# Substitutions in an antibody Fv modelled against a Parabasalia ubiquitin family protein

The target is a ubiquitin family protein from Parabasalia, possibly a single domain of it.

Target sequence: MDNLDNQNTQVKEDGQEDGAGTINITITDPQGDEVLFKIKRTAKMRRLFSAYCKRMSVDPDSMRFFHQGERINDDDTPDSLVLKDGAKIDAFVRQVAGAF

Starting Fv, numbered sequentially along each chain: VH: QVQLKQSDAELVKPGASVKISCKASGYTFTNYAIHWVKQKPEQGLDWIGYIRIVNGSAKYNEKFKDKVTLTADKSSSTASMHLNSLTSEDSAVYFCKRWYNNPYYWGQGTTLTVSS VL: DILMTQSHKFMSTSVGDRVSITCKASQDVSTQLAWYQQKPGRSPKVLIYSATNRHTGVPDRFTGSGSGTDFTLTISNVQSEDLTDYFCQQSWGWPETFGVGTKLELK

Structure prediction before any mutation:
Amino acid sequence: MDNLDNQNTQVKEDGQEDGAGTINITITDPQGDEVLFKIKRTAKMRRLFSAYCKRMSVDPDSMRFFHQGERINDDDTPDSLVLKDGAKIDAFVRQVAGAF
Amino acid sequence: QVQLKQSDAELVKPGASVKISCKASGYTFTNYAIHWVKQKPEQGLDWIGYIRIVNGSAKYNEKFKDKVTLTADKSSSTASMHLNSLTSEDSAVYFCKRWYNNPYYWGQGTTLTVSS
Amino acid sequence: DILMTQSHKFMSTSVGDRVSITCKASQDVSTQLAWYQQKPGRSPKVLIYSATNRHTGVPDRFTGSGSGTDFTLTISNVQSEDLTDYFCQQSWGWPETFGVGTKLELK
Repeated sequence: MDNLDNQNTQVKEDGQEDGAGTINITITDPQGDEVLFKIKRTAKMRRLFSAYCKRMSVDPDSMRFFHQGERINDDDTPDSLVLKDGAKIDAFVRQVAGAF
Repeated sequence: QVQLKQSDAELVKPGASVKISCKASGYTFTNYAIHWVKQKPEQGLDWIGYIRIVNGSAKYNEKFKDKVTLTADKSSSTASMHLNSLTSEDSAVYFCKRWYNNPYYWGQGTTLTVSS
Repeated sequence: DILMTQSHKFMSTSVGDRVSITCKASQDVSTQLAWYQQKPGRSPKVLIYSATNRHTGVPDRFTGSGSGTDFTLTISNVQSEDLTDYFCQQSWGWPETFGVGTKLELK
């Protein structure tokens, strides 16, 4: 049992480390579809956004991400944004004029 | 409840440097970025940049990156904007503002006059 | 930089009229658009955020519409206190940018 948890790719180390550096984040699109991620609080947000875009099969250049209405920088981290566990991020896609 | 109180108006000579401060109250200072905006008389507004209080990282409008340095002092709940090598083009009202989900909270503005 | 164009620097109206102030973005900004009111010597006041959402305490005669590149602030039943400056701001791109403003004047 314990060895299976230790093989998890999460950054949390077993033992005396509590309050590890991971956080749950929900990304929500305008249709209300949600995707849950767990990442390190020190990880760059670009990693999260890349994972989201790959999972959703969308062009990362067409997507922008916002927390409480403020645009997130790719170099931000959950720590720099002061995110709490369960934080919600809104994903928006650029509208394509002229249906190209 | 949330308040951003800016420092008093400044009258300075060309070539000098100045610090404009923005003291926050009514919320946890480290939780939100502070943005800065320039409003020149008879002209529109320019976004200067923001600072993330928790780690001091800043993003600048390229237009201001050689003019402005943004800092924050967590112990005094004060964000500051430092302007160097002042010219008459820097005369303006400067605002700090804080983003929060529904409302923006704006400071009252600080008038900077650069006069030879 | 995303250019925000307000085509009318001045607009004349009468109390009780309906007026529409426009803002056009040089590229798609989705719904990341705010409208501000500013009276002389005062800091800007948010009227509309996210293109269509009225900020708390703003009278319902103020309505925001549009998305993408074309946005409109509509003031129905104009009041005398509404005869002041209005400008838009996009927060889709960095740098954030503002329209130069539209001054609403008495006809």

All structures and effects described here are computed, and none is measured by experiment.

Trial 1. VH V54G removes a CDR-H2 side chain that rests against target S80. Predicted binding is weaker, and the starting design remains the current lead. The model cannot place the variant reliably. Glycine probably gives up a useful contact while loosening the loop.

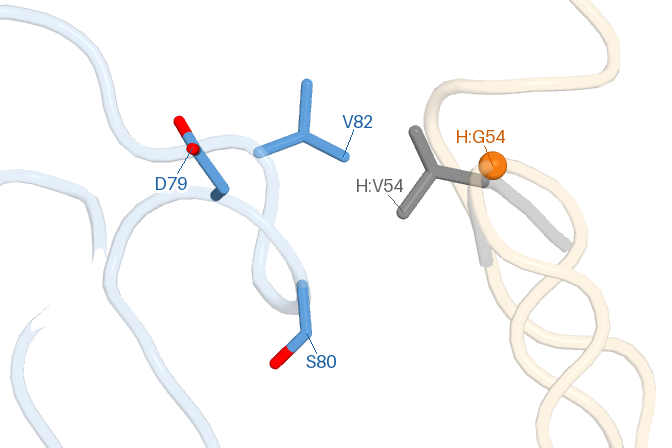
VH V54G overlaid on the earlier pose near target D79, S80 and V82, with the old side chain gray, the new residue orange and the target blue. In every panel, a dashed line is a polar contact in that particular model; the text goes by what most predictions agree on, which may be fewer bonds.

Trial 2. VH N31D replaces a CDR-H1 asparagine lying against target V82. The variant is predicted to bind much more tightly and becomes the current lead. D31 only grazes target L81 and V82, but VL Q27 and the VL D28 backbone gain hydrogen bonds to target R94, and VL Q32 meets target F92. The benefit may come from the whole Fv settling differently, since the local contacts do not explain it.

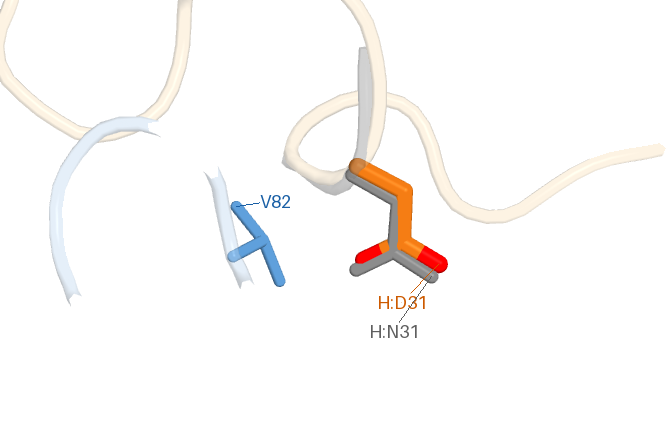
VH N31D beside target V82.

Trial 3. VL S30D alters a CDR-L1 serine at the edge of target F92 and V93. The predicted effect is strongly negative, and the substitution is dropped. No dependable pose emerges. A carboxylate is probably costly to bury beside these nonpolar residues.

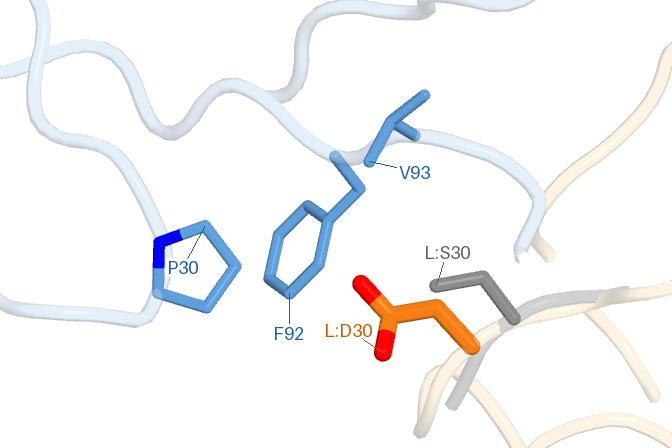
VL S30D overlaid on the earlier pose near target P30, F92 and V93.

Trial 4. VH D31Y puts an aromatic ring in place of the aspartate that grazes target L81 and V82. By the model, this variant is less likely to bind, so D31 stays. The tyrosine does lie against V82, and its contacts offer no clear reason for the loss.

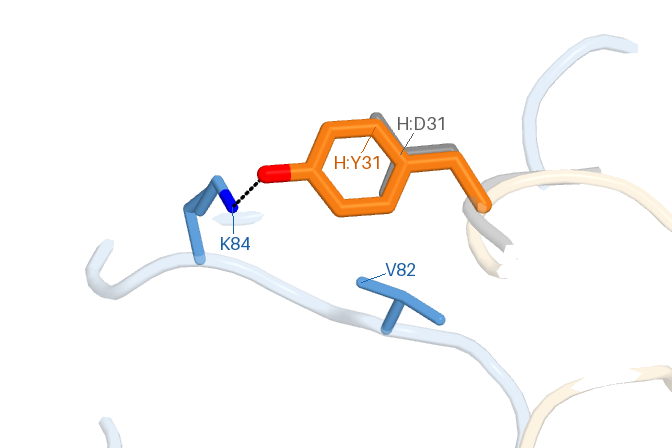
VH D31Y with target V82 and K84.

Trial 5. VH D31N, VH V54S and VL W92F are made together. In the current lead, D31 is close to target L81 and V82, and V54 contacts target S80 and V82. W92, in CDR-L3, sits against target R64, F66, F92, V93 and R94, with backbone hydrogen bonds to target R64 and R71. Predicted binding is far weaker, and none of the substitutions is kept. The variant has no reliable pose. Undoing trial 2 and shrinking the two contact residues could each contribute.

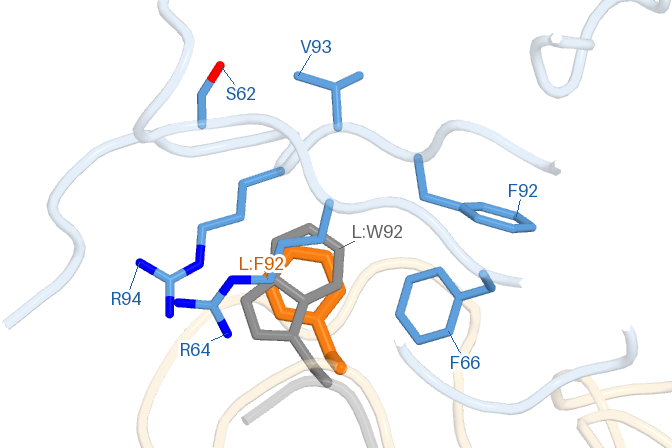
VL W92F overlaid on the earlier pose near target R64, F66, F92 and R94.

Trial 6. VH W99L shrinks a CDR-H3 tryptophan that now contacts target G69. The predicted effect is positive, and the variant takes over as the current lead. Leucine lies against target E70. A smaller, more flexible nonpolar side chain may fit this target loop more easily than a rigid indole.

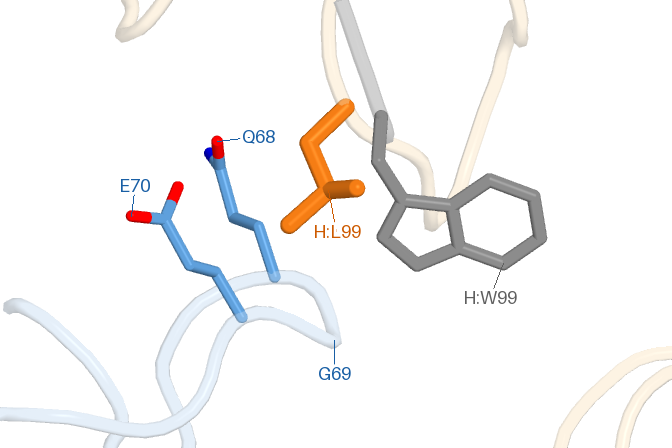
VH W99L beside target Q68, G69 and E70.

Trial 7. VL S30V replaces a serine that now hydrogen-bonds to the backbone of target V93. Predicted binding is stronger, and V30 is carried forward. Valine cannot make that side-chain bond, but it nestles against target F92 and R94. Together with the aspartate result in trial 3, this suggests that the site favors a small nonpolar group.

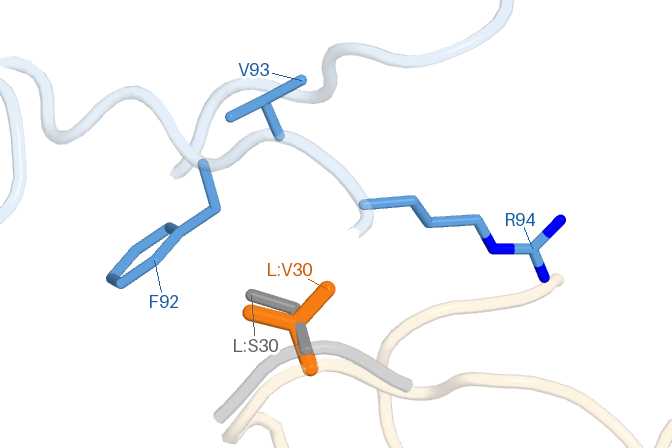
VL S30V with target F92, V93 and R94.

Trial 8. VL S91T adds a methyl group to a CDR-L3 serine in marginal contact with target F66 and R71. Predicted binding is essentially unchanged, so the current lead stands. Threonine also comes near target G69, but its contacts all remain faint, which may be why it adds nothing.

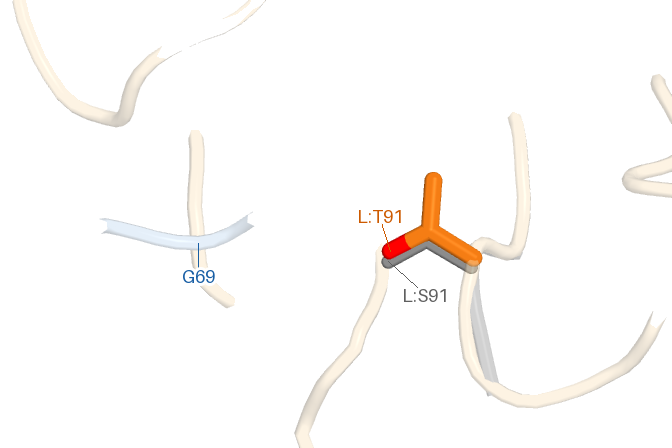
VL S91T near target G69.

Trial 9. VH T30I, VH Y50V and VH Y100L are combined. T30 brushes target V82, Y50 brushes target N73 and D76, and Y100 rests on target Q68. The variant is predicted to bind much more weakly and is set aside. I30 stays peripheral, V50 has no lasting target contact, and L100 hardly reaches Q68. VH R52 also loses target S80, and VL W94 loses target I72. The tyrosines may support neighboring contacts, although no single substitution can be blamed.

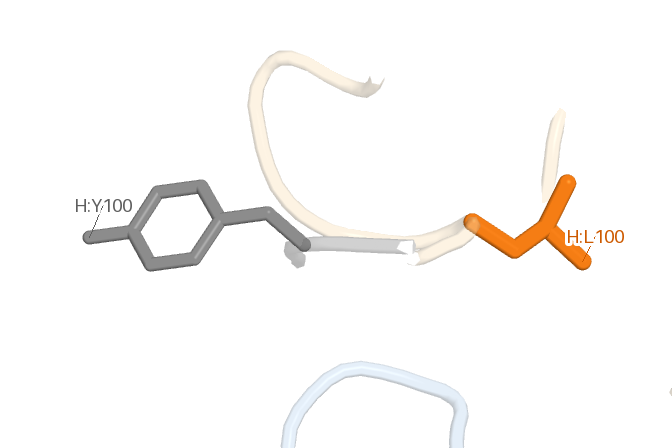
VH Y100L, with the earlier binder overlaid on the new pose and no target residue close enough to draw.

Trial 10. VH R52S, VH K59E and VL G93R are introduced together. R52, in CDR-H2, forms salt bridges with target E70 and D76 and lies against D76 and S80. K59 grazes target N73, and G93 grazes target R64 and R71. The model makes binding far less likely, and the current lead is retained. The Fv adopts a different pose, with S52 just reaching target G69, E59 lacking a stable partner and R93 near the like charge of target K84. Loss of the salt bridges is a plausible cause, but it is not isolated here.

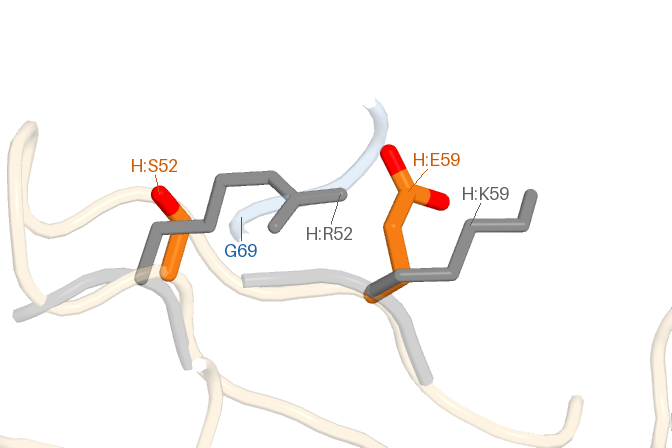
VH R52S and VH K59E near target G69, with the earlier binder overlaid on the new pose.

Trial 11. VH A58T, VH N102Y and VH P103V change residues that have no consistent contact with the target. The variant is predicted to bind more tightly, and all three substitutions enter the current lead. Y102 forms a backbone-to-backbone hydrogen bond with target Q68, lies against Q68 and G69, and hydrogen-bonds to target D90. T58 and V103 remain out of contact. VH L99 gains target G69 while VH Y100 leaves Q68, suggesting that CDR-H3 rearranges, perhaps because the proline no longer constrains it.

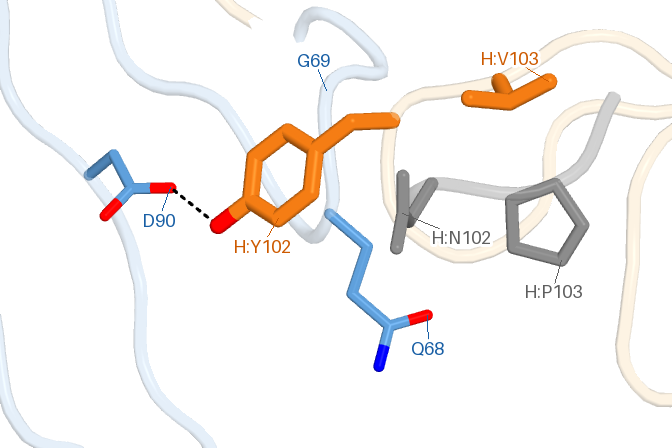
VH N102Y and VH P103V near target Q68, G69 and D90, with the earlier binder overlaid on the new pose.

Trial 12. VL W92S removes the indole that covers target R64, F66, F92 and R94, at a position whose backbone also bonds to R64. Predicted binding is much weaker, so W92 stays. Serine hydrogen-bonds to R64 and, through its backbone, to target R71, while VH Y50 and VL W94 gain bonds to target N73. However, VH H35 loses its bond to target E70, VH R52 lies less closely against target D76, and VL D28 against R94. The new polar contacts apparently cannot replace a broad ring on this aromatic and arginine-lined surface.

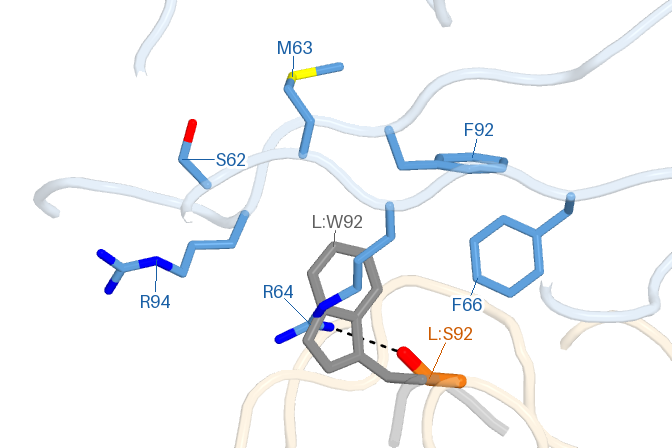
VL W92S with target R64, F66, F92 and R94.

Trial 13. VH Y102N reverts the tyrosine that contacts target Q68, G69 and D90. The predicted effect is neutral, and the current lead keeps Y102. Asparagine preserves the backbone bond with Q68 and adds a bond to the G69 backbone. The ring and its bond to D90 therefore seem dispensable, and the gain in trial 11 may owe more to VH A58T, VH P103V or both.

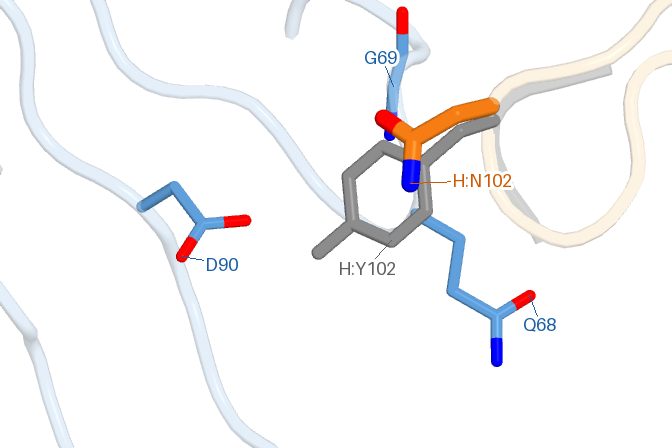
VH Y102N with target Q68, G69 and D90.

Trial 14. VH D31I places a branched nonpolar residue where aspartate skims target L81 and V82. The variant is about as likely to bind, by the model, and is not adopted. Isoleucine contacts V82, as the less favorable asparagine and tyrosine did. Neither negative charge nor contact with V82 thus accounts for the preferences here.

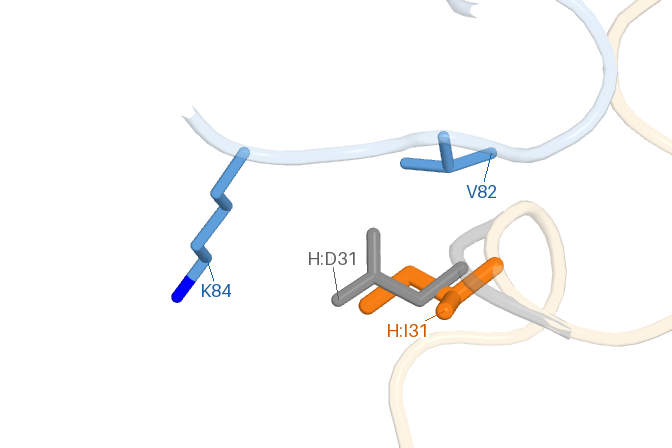
VH D31I with target V82 and K84.

Trial 15. VL G93S adds a side chain to the CDR-L3 glycine bordering target R64 and R71. Predicted binding shows no real change, and G93 stays. Serine hydrogen-bonds to R64, but that bond may merely replace one with water.

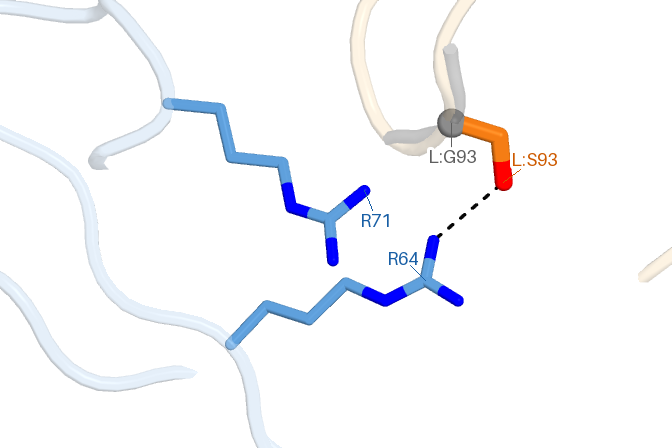
VL G93S beside target R64 and R71.

Trial 16. VL G93E introduces a negative charge at the same glycine, next to target R64 and R71. The variant is predicted to bind about as tightly as the current lead, which is kept. Glutamate forms a salt bridge with R64. The cost of desolvating and ordering the long side chains probably offsets the attraction.

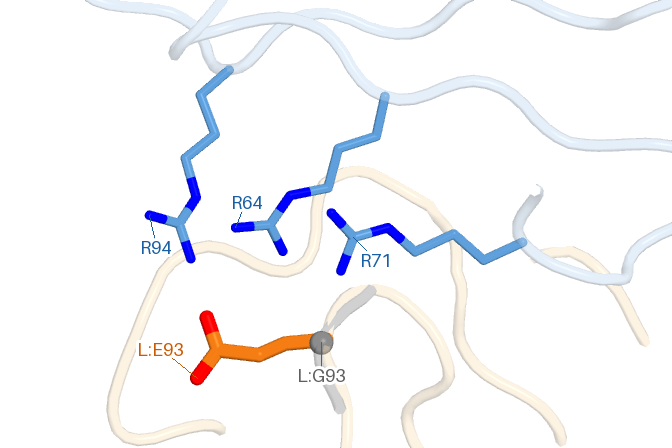
VL G93E with target R64, R71 and R94.

Trial 17. VH R52I replaces the arginine that pairs with target E70 and D76 and contacts S80. The predicted effect is large and negative, and R52 is retained. Isoleucine only skims D76 and S80, and VL W94 loses target I72 and N73. The VH N101 backbone gains a bond to target Q68. This single substitution supports the inference that the acidic patch needs a long, positively charged partner.

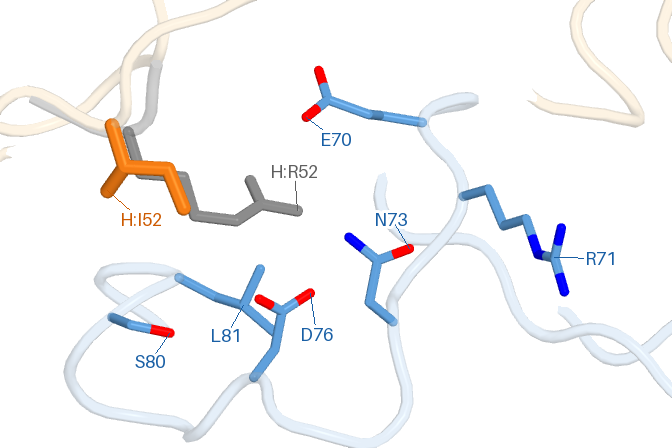
VH R52I with target E70, N73, D76 and S80.

Trial 18. VH T30S, VH Y102G and VL W94Y are combined. T30 is at the fringe of target V82, Y102 contacts target Q68, G69 and D90, and W94 lies along target R71, I72 and N73. Predicted binding is weaker, and the current lead is unchanged. S30 remains peripheral, and G102 keeps only the backbone bond to Q68. Y94 contacts R71 and N73 but not I72, and both it and VH Y50 hydrogen-bond to N73. VH R52 loses its close fit against target D76 and S80. Reduced surface contact may outweigh the new bonds, though the individual effects are unresolved.

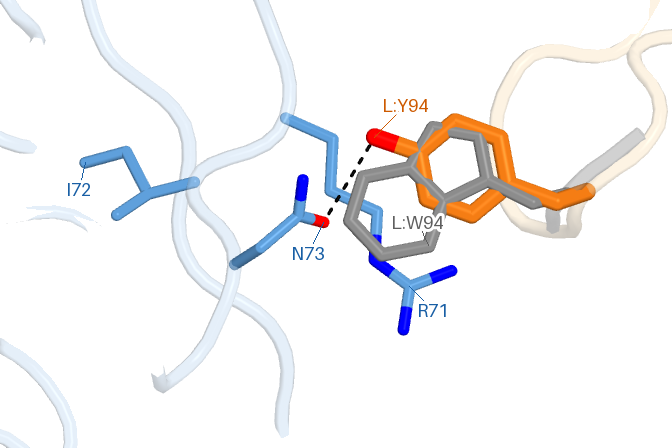
VL W94Y with target R71, I72 and N73.

The best design is the lead from trial 11, which is predicted to bind far more tightly than the starting Fv and has a confidently modelled interface. It carries VH N31D, A58T, W99L, N102Y and P103V, together with VL S30V.

Final sequence: VH: QVQLKQSDAELVKPGASVKISCKASGYTFTDYAIHWVKQKPEQGLDWIGYIRIVNGSTKYNEKFKDKVTLTADKSSSTASMHLNSLTSEDSAVYFCKRLYNYVYYWGQGTTLTVSS VL: DILMTQSHKFMSTSVGDRVSITCKASQDVVTQLAWYQQKPGRSPKVLIYSATNRHTGVPDRFTGSGSGTDFTLTISNVQSEDLTDYFCQQSWGWPETFGVGTKLELK

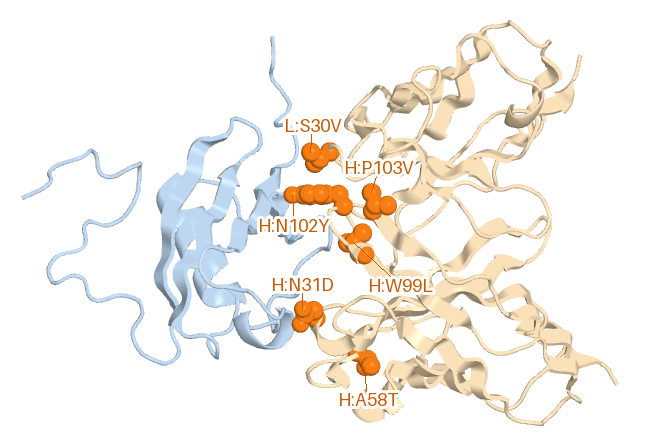
The final complex, with the target pale blue, the binder pale orange and side chains that differ from the start as orange spheres.

For this target, the predictions favor two main anchors: arginine at VH 52 for the acidic target pair E70 and D76, and tryptophan at VL 92 for target R64, F66, F92 and R94. Around them, they favor modest nonpolar side chains, namely VL V30 against target F92 and R94, VH L99 against target G69 and E70, and VH V54 against target S80 and V82. VH H35 bonding to target E70, VL W94 along target R71 to N73, and VL Q27, D28 and Q32 around target F66, F92, R94 and Q95 complete the modelled interface, though none is tested alone. VH 102 appears to act mainly through its backbone bond to target Q68, and VH 31 accepts aspartate or isoleucine better than asparagine or tyrosine.

The predictions argue against replacing either anchor with a short side chain, placing aspartate at VL 30 or glycine at VH 54, and expecting a gain from extra peripheral hydrogen bonds or salt bridges such as those at VL 93.